User: The target is a tyrosine-type recombinase/integrase from Enterobacteriaceae: MAKTSAVTPEQAKQIEAVLRQRSEVAADARKLNLQLALRISDLLSVRYDDVQGKFLRLKEGKTGKQRELVLNTEALKLLKRRRKQNPEDIFVFQSKSNRVKGQEPKPVSRVFVAQAIKEASLGIVEPGISVATHSARKTRARALLKAGTPIEVISRMLNHSSPAVTMTYLDITQDEVNQTYQMVI

The starting design is a 70-residue minibinder: QSRAELLFQLQAEFYDDAKDDGDEERAEQIRSFAIRRAGADPEDESSLNANLTDEEADELIDEFDEFLDQ

How does it sit?

Advisor: Its first helix supplies most of the interface. Binder Leu10 and Phe14 cover target Val111, Glu13 hydrogen-bonds to target Thr133, and Asp20 and Asp21 pair with basic target side chains. Helix 3 adds contacts around target Arg110 and Val111. All structures and binding changes here are computed predictions, not observations.

User: What happens with binder Ala12 to Met, Glu13 to Met, Asp21 to Leu and Asp69 to Glu?

Advisor: Ala12 has no steady partner, but Glu13 bonds to target Thr133, Asp21 pairs with target Arg39 and Lys62, and Asp69 with target Arg110. This variant is predicted to destabilize the complex. No reliable pose emerges, so the loss of two interface carboxylates is only a possible cause.

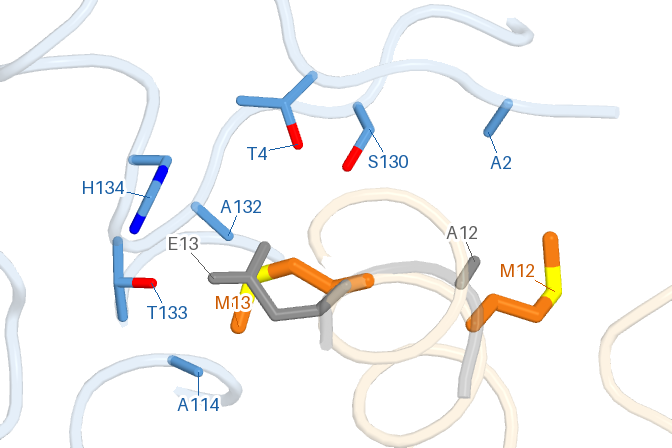
Glu13 to Met and Ala12 to Met are overlaid on the earlier pose, old side chains gray, new ones orange, and target residues, including Thr133, blue. These views use one predicted model apiece and draw its polar contacts as dashes; the discussion ignores those that don't recur across predictions.

User: And Arg37 to His?

Advisor: Arg37, in helix 2, has no lasting target contact. Predicted binding is essentially unchanged. Histidine makes none either, and the starting design remains the template for further mutations.

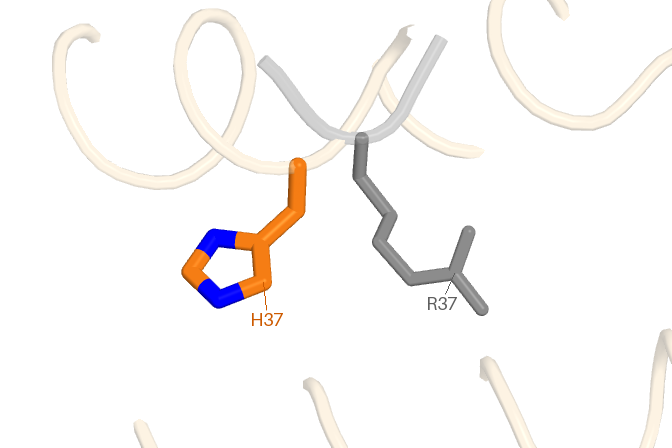
Arg37 to His is shown with no target residue nearby.

User: What about Gln9 to His with Asp17 to Pro?

Advisor: In helix 1, Gln9 hydrogen-bonds to target Gln115, and Asp17 to target His134. The pair is computed to be unfavorable. Its placement is uncertain; proline may disrupt the helix, though neither mutation is tested alone.

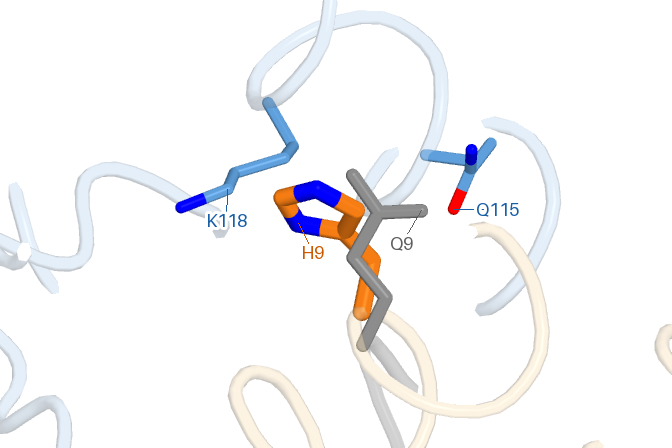
Gln9 to His is overlaid on the earlier pose beside target Gln115 and Lys118.

User: What does Ala34 to Ser do?

Advisor: Ala34 lies in helix 2, without a steady target partner. The mutation is predicted to stabilize the complex greatly, and this variant becomes the template. Serine has no partner either, but contacts shift elsewhere: Glu13 gains a salt bridge to target Lys118, Asp21 gains one to target Arg137, and Leu10 moves from target Val111 to Ala114. The effect seems indirect, perhaps through how helix 1 settles.

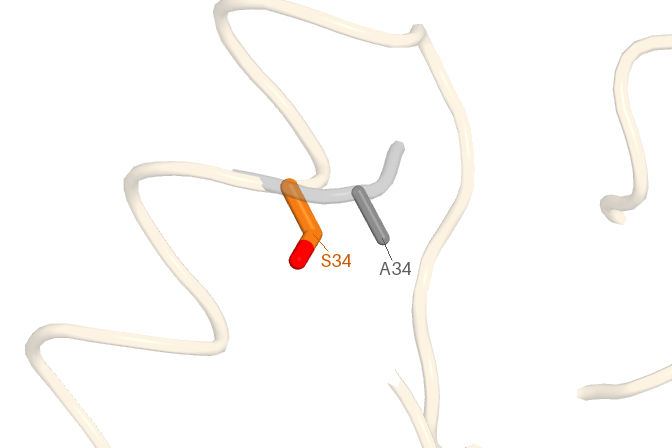
Ala34 to Ser is shown with no target residue close enough to draw.

User: How about Arg3 to Leu with Asp20 to Gln?

Advisor: Arg3 grazes target Gln115 and Glu119, while Asp20 pairs with target Lys138 and rests on Tyr169. The result is computed to be strongly unfavorable. Leu3 only brushes target Gln115, and Gln20 hydrogen-bonds to target Arg137 and His160. Both recently gained salt bridges disappear, along with the one to Lys138, which may explain the cost.

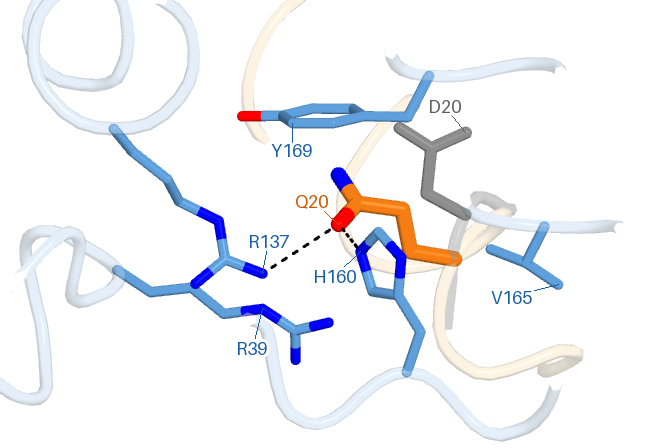
Asp20 to Gln appears near target Arg137, His160 and Tyr169, with the old binder overlaid on the new pose.

User: And Asp69 to Ser?

Advisor: Asp69, near the end of helix 3, forms a salt bridge with target Arg110. The change is computed to be about neutral and is not kept. Serine hardly reaches that arginine, suggesting the bridge contributes little.

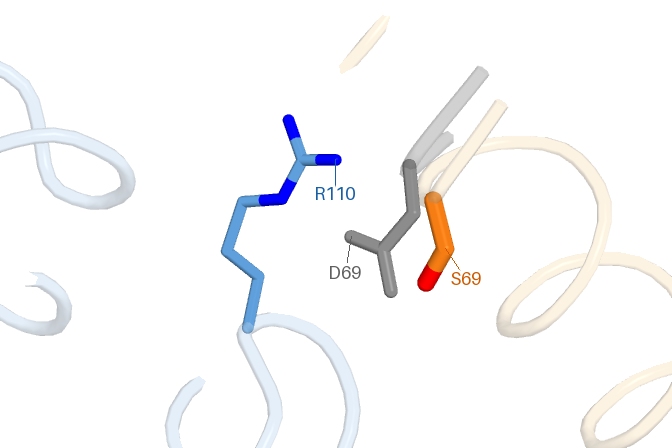
Asp69 to Ser is shown beside target Arg110.

User: What follows from Asp17 to Gln with Phe67 to Met?

Advisor: Asp17 hydrogen-bonds to target His134; Phe67, in helix 3, has no steady target contact. Together the mutations are predicted to stabilize the complex, and both enter the template. Gln17 bonds to both target Thr133 and His134, while Met67 stays unengaged. Phe14 and Phe64 gain packing against target Val111, although the bridges to target Arg110 and Arg137 go. Glutamine's longer reach may help, but its share is not isolated.

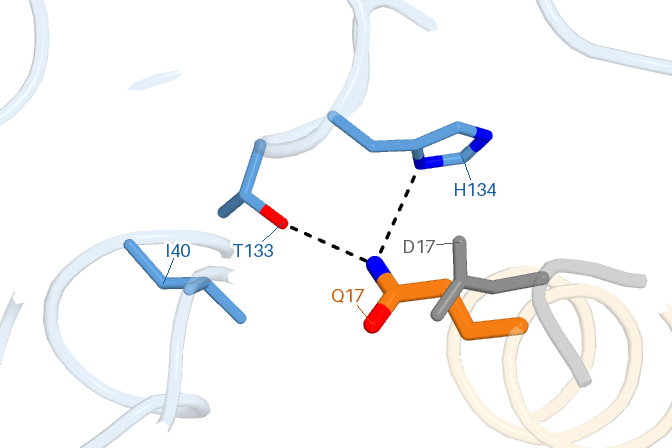
Asp17 to Gln is shown with target Ile40, Thr133 and His134.

User: What about Asp16 to Glu, Asp20 to Glu, Glu43 to Ala and Glu56 to Gln?

Advisor: In this template, Asp16 grazes target Ala2, loop residue Glu43 grazes target Met1, and Asp20 and Glu56 have no steady target partners. The combination is computed to be favorable, and all four are carried forward. Glu20 pairs with target Lys138 and lies against Tyr169, while the other three make little or no contact. An extra methylene plausibly brings the carboxylate within reach, though the other mutations may contribute.

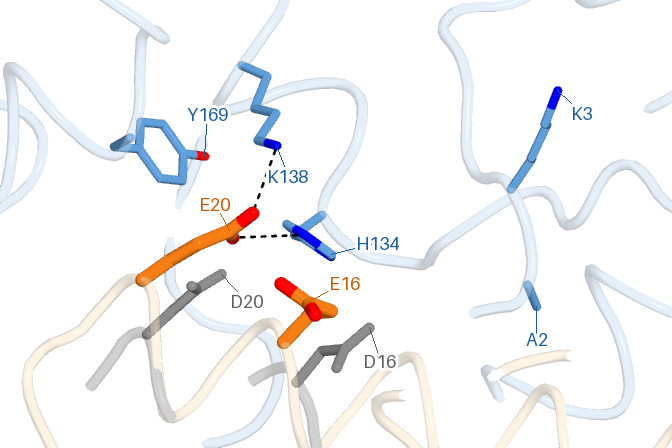
Asp20 to Glu and Asp16 to Glu are shown with target Ala2, Lys138 and Tyr169.

User: And Asp21 to Trp?

Advisor: Asp21 forms a salt bridge with target Arg39 and a backbone hydrogen bond to target Lys62. Tryptophan is predicted to destabilize the complex severely. It still touches both residues, but the bridge is gone, as is Glu20's to target Lys138. A bulky neutral ring probably suits this basic patch poorly.

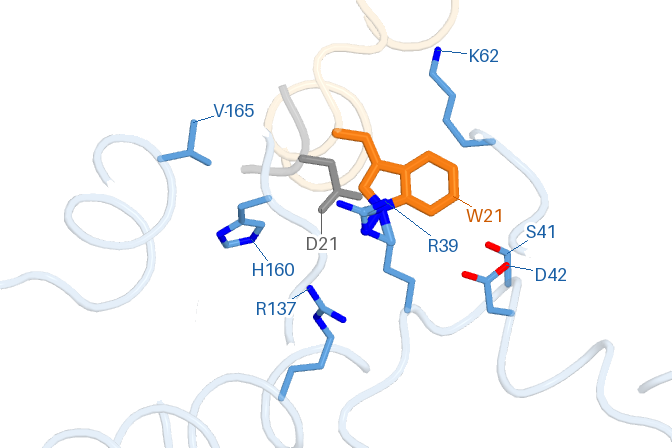
Asp21 to Trp is shown among target Arg39, Lys62 and Arg137.

User: What does Glu13 to Ser do?

Advisor: Glu13 pairs with target Lys118, rests against Ala132, and hydrogen-bonds to Thr133's backbone and side chain. This mutation is computed to be highly unfavorable. Serine manages only a hydrogen bond to Lys118, apparently too short to span the site and lacking the charge for a bridge.

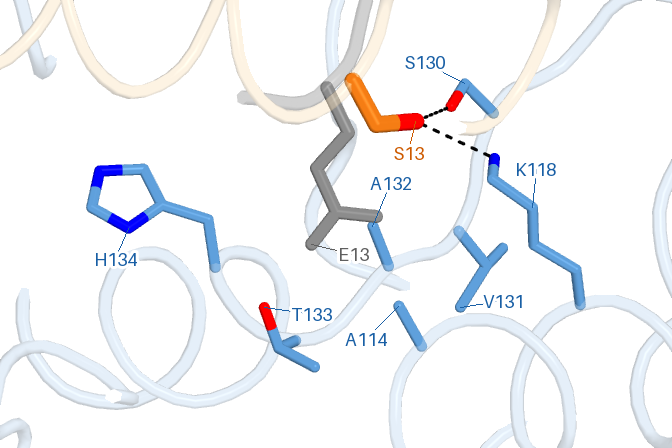
Glu13 to Ser is shown with target Lys118, Ala132 and Thr133.

User: How about Leu6 to Ser with Phe14 to Tyr?

Advisor: Leu6 lies against target Gln115 and Lys118, and Phe14 covers target Arg110, Val111 and Ala114. The variant is predicted to destabilize the complex greatly. With no dependable pose, the cause is unclear: serine may give up packing, or tyrosine may bury an unpaired hydroxyl.

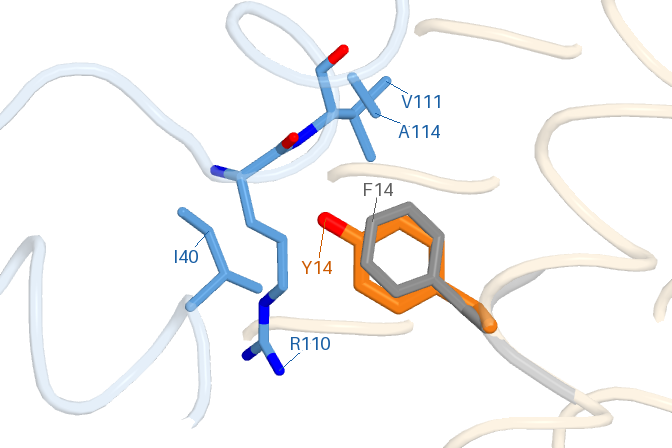
Phe14 to Tyr is overlaid on the earlier pose near target Arg110, Val111 and Ala114.

User: And Leu10 to Tyr?

Advisor: Leu10 nestles against target Ala114, Gln115 and Lys118. The swap is computed to be very unfavorable. Tyrosine hydrogen-bonds to target Arg110 and covers Val111 and Ala114, while binder Arg3 loses a bridge to target Glu119 and Leu6 leaves target Lys118. Despite its new contacts, the larger ring probably displaces helix 1.

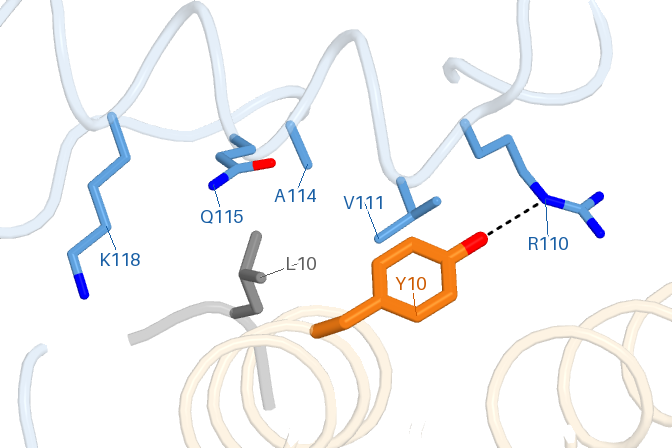
Leu10 to Tyr is shown with target Arg110, Ala114 and Lys118.

User: What happens with Ile61 to Arg and Asp65 to Arg?

Advisor: In helix 3, Ile61 skims target Val111 and Gln115, while Asp65 hydrogen-bonds to target Ser109 and touches Val111. These mutations are predicted to destabilize the complex. Both arginines contact Val111, but the hydrogen bond is lost. Added positive charge near target Arg110 may also hurt.

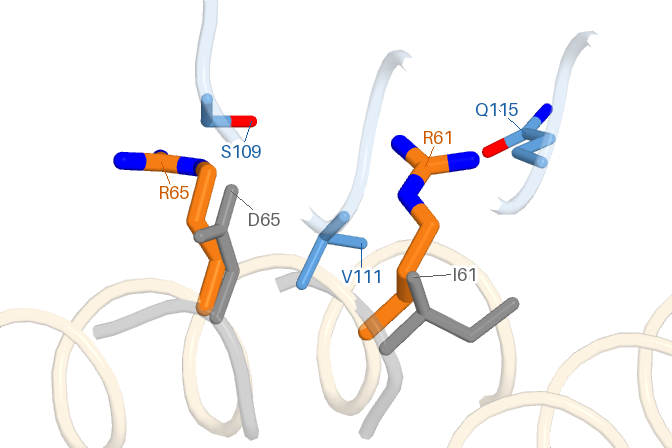
Asp65 to Arg and Ile61 to Arg are shown with target Ser109, Val111 and Gln115.

User: What about Glu13 to Lys?

Advisor: Glu13 links target Lys118 and Thr133. Reversing its charge is computed to be strongly unfavorable. The binder takes a different pose, with Lys13 merely brushing target Ala164. As with serine, losing the carboxylate is the likely problem, perhaps compounded by repulsion from Lys118.

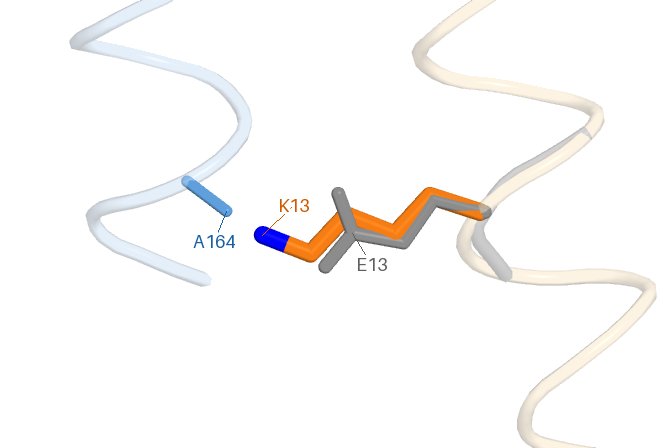
Glu13 to Lys appears near target Ala164, with the old binder overlaid on the new pose.

User: And Phe14 to Leu with Asp21 to Glu?

Advisor: Phe14 covers the patch around target Val111, and Asp21 engages target Arg39 and Lys62. The pair is predicted to destabilize the complex sharply. Leu14 leaves that patch and only grazes target Thr133. Glu21 bridges to target Arg39 and Arg137 and bonds to His160 and Tyr169, but leaves Lys62. Lost aromatic packing may outweigh these polar gains, though either mutation could be responsible.

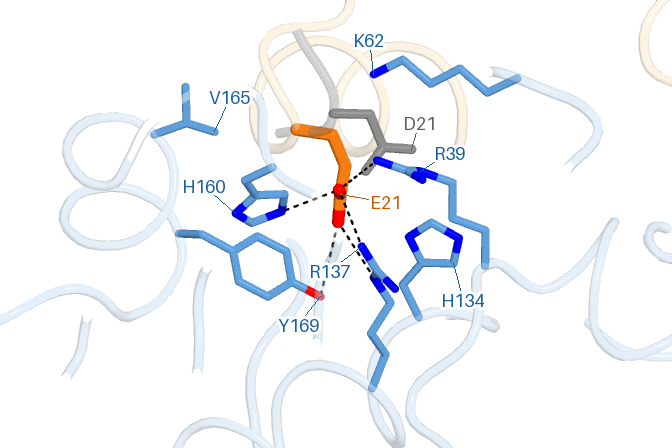
Asp21 to Glu is shown with target Arg39, Arg137, His160 and Tyr169.

User: Which design comes out best?

Advisor: It carries Ala34 to Ser, Asp17 to Gln, Phe67 to Met, Asp16 to Glu, Asp20 to Glu, Glu43 to Ala and Glu56 to Gln. Its predicted binding is far more favorable than the starting design's, and its sequence is: QSRAELLFQLQAEFYEQAKEDGDEERAEQIRSFSIRRAGADPADESSLNANLTDEQADELIDEFDEMLDQ

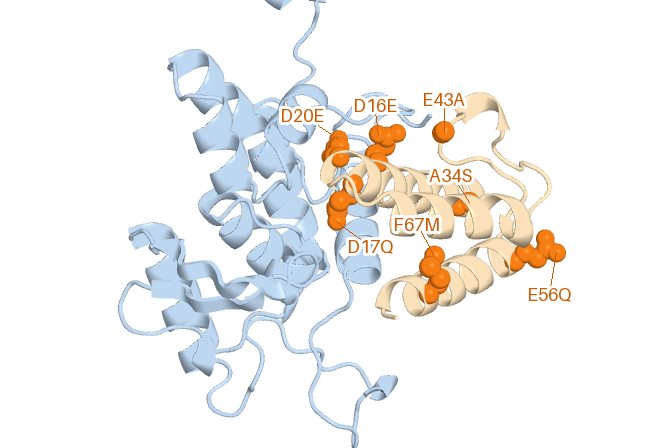
The whole complex shows the target in pale blue and the binder in pale orange, with mutated side chains as orange spheres.

User: What does this target want from a binder?

Advisor: The predictions favor a first helix that combines acidic and hydrophobic side chains. Glutamate at binder position 13 serves target Lys118 and Thr133, and aspartate at 21 serves target Arg39 and Lys62. Leucine at 10 fits the target helix around Ala114, with Leu6 and Phe14 probably contributing on either side and helix 3 adding cover over target Val111. Away from the interface, serine at binder position 34 is favored. Glu20 and Gln17 are supported only within combinations, and Gln17's contacts do not persist in the best design.

The predictions disfavor removing the carboxylate at 13 or placing bulky rings at 10 or 21. Less certainly, since these come with other mutations, they disfavor replacing Phe14, putting proline in helix 1, or adding arginines at 61 and 65.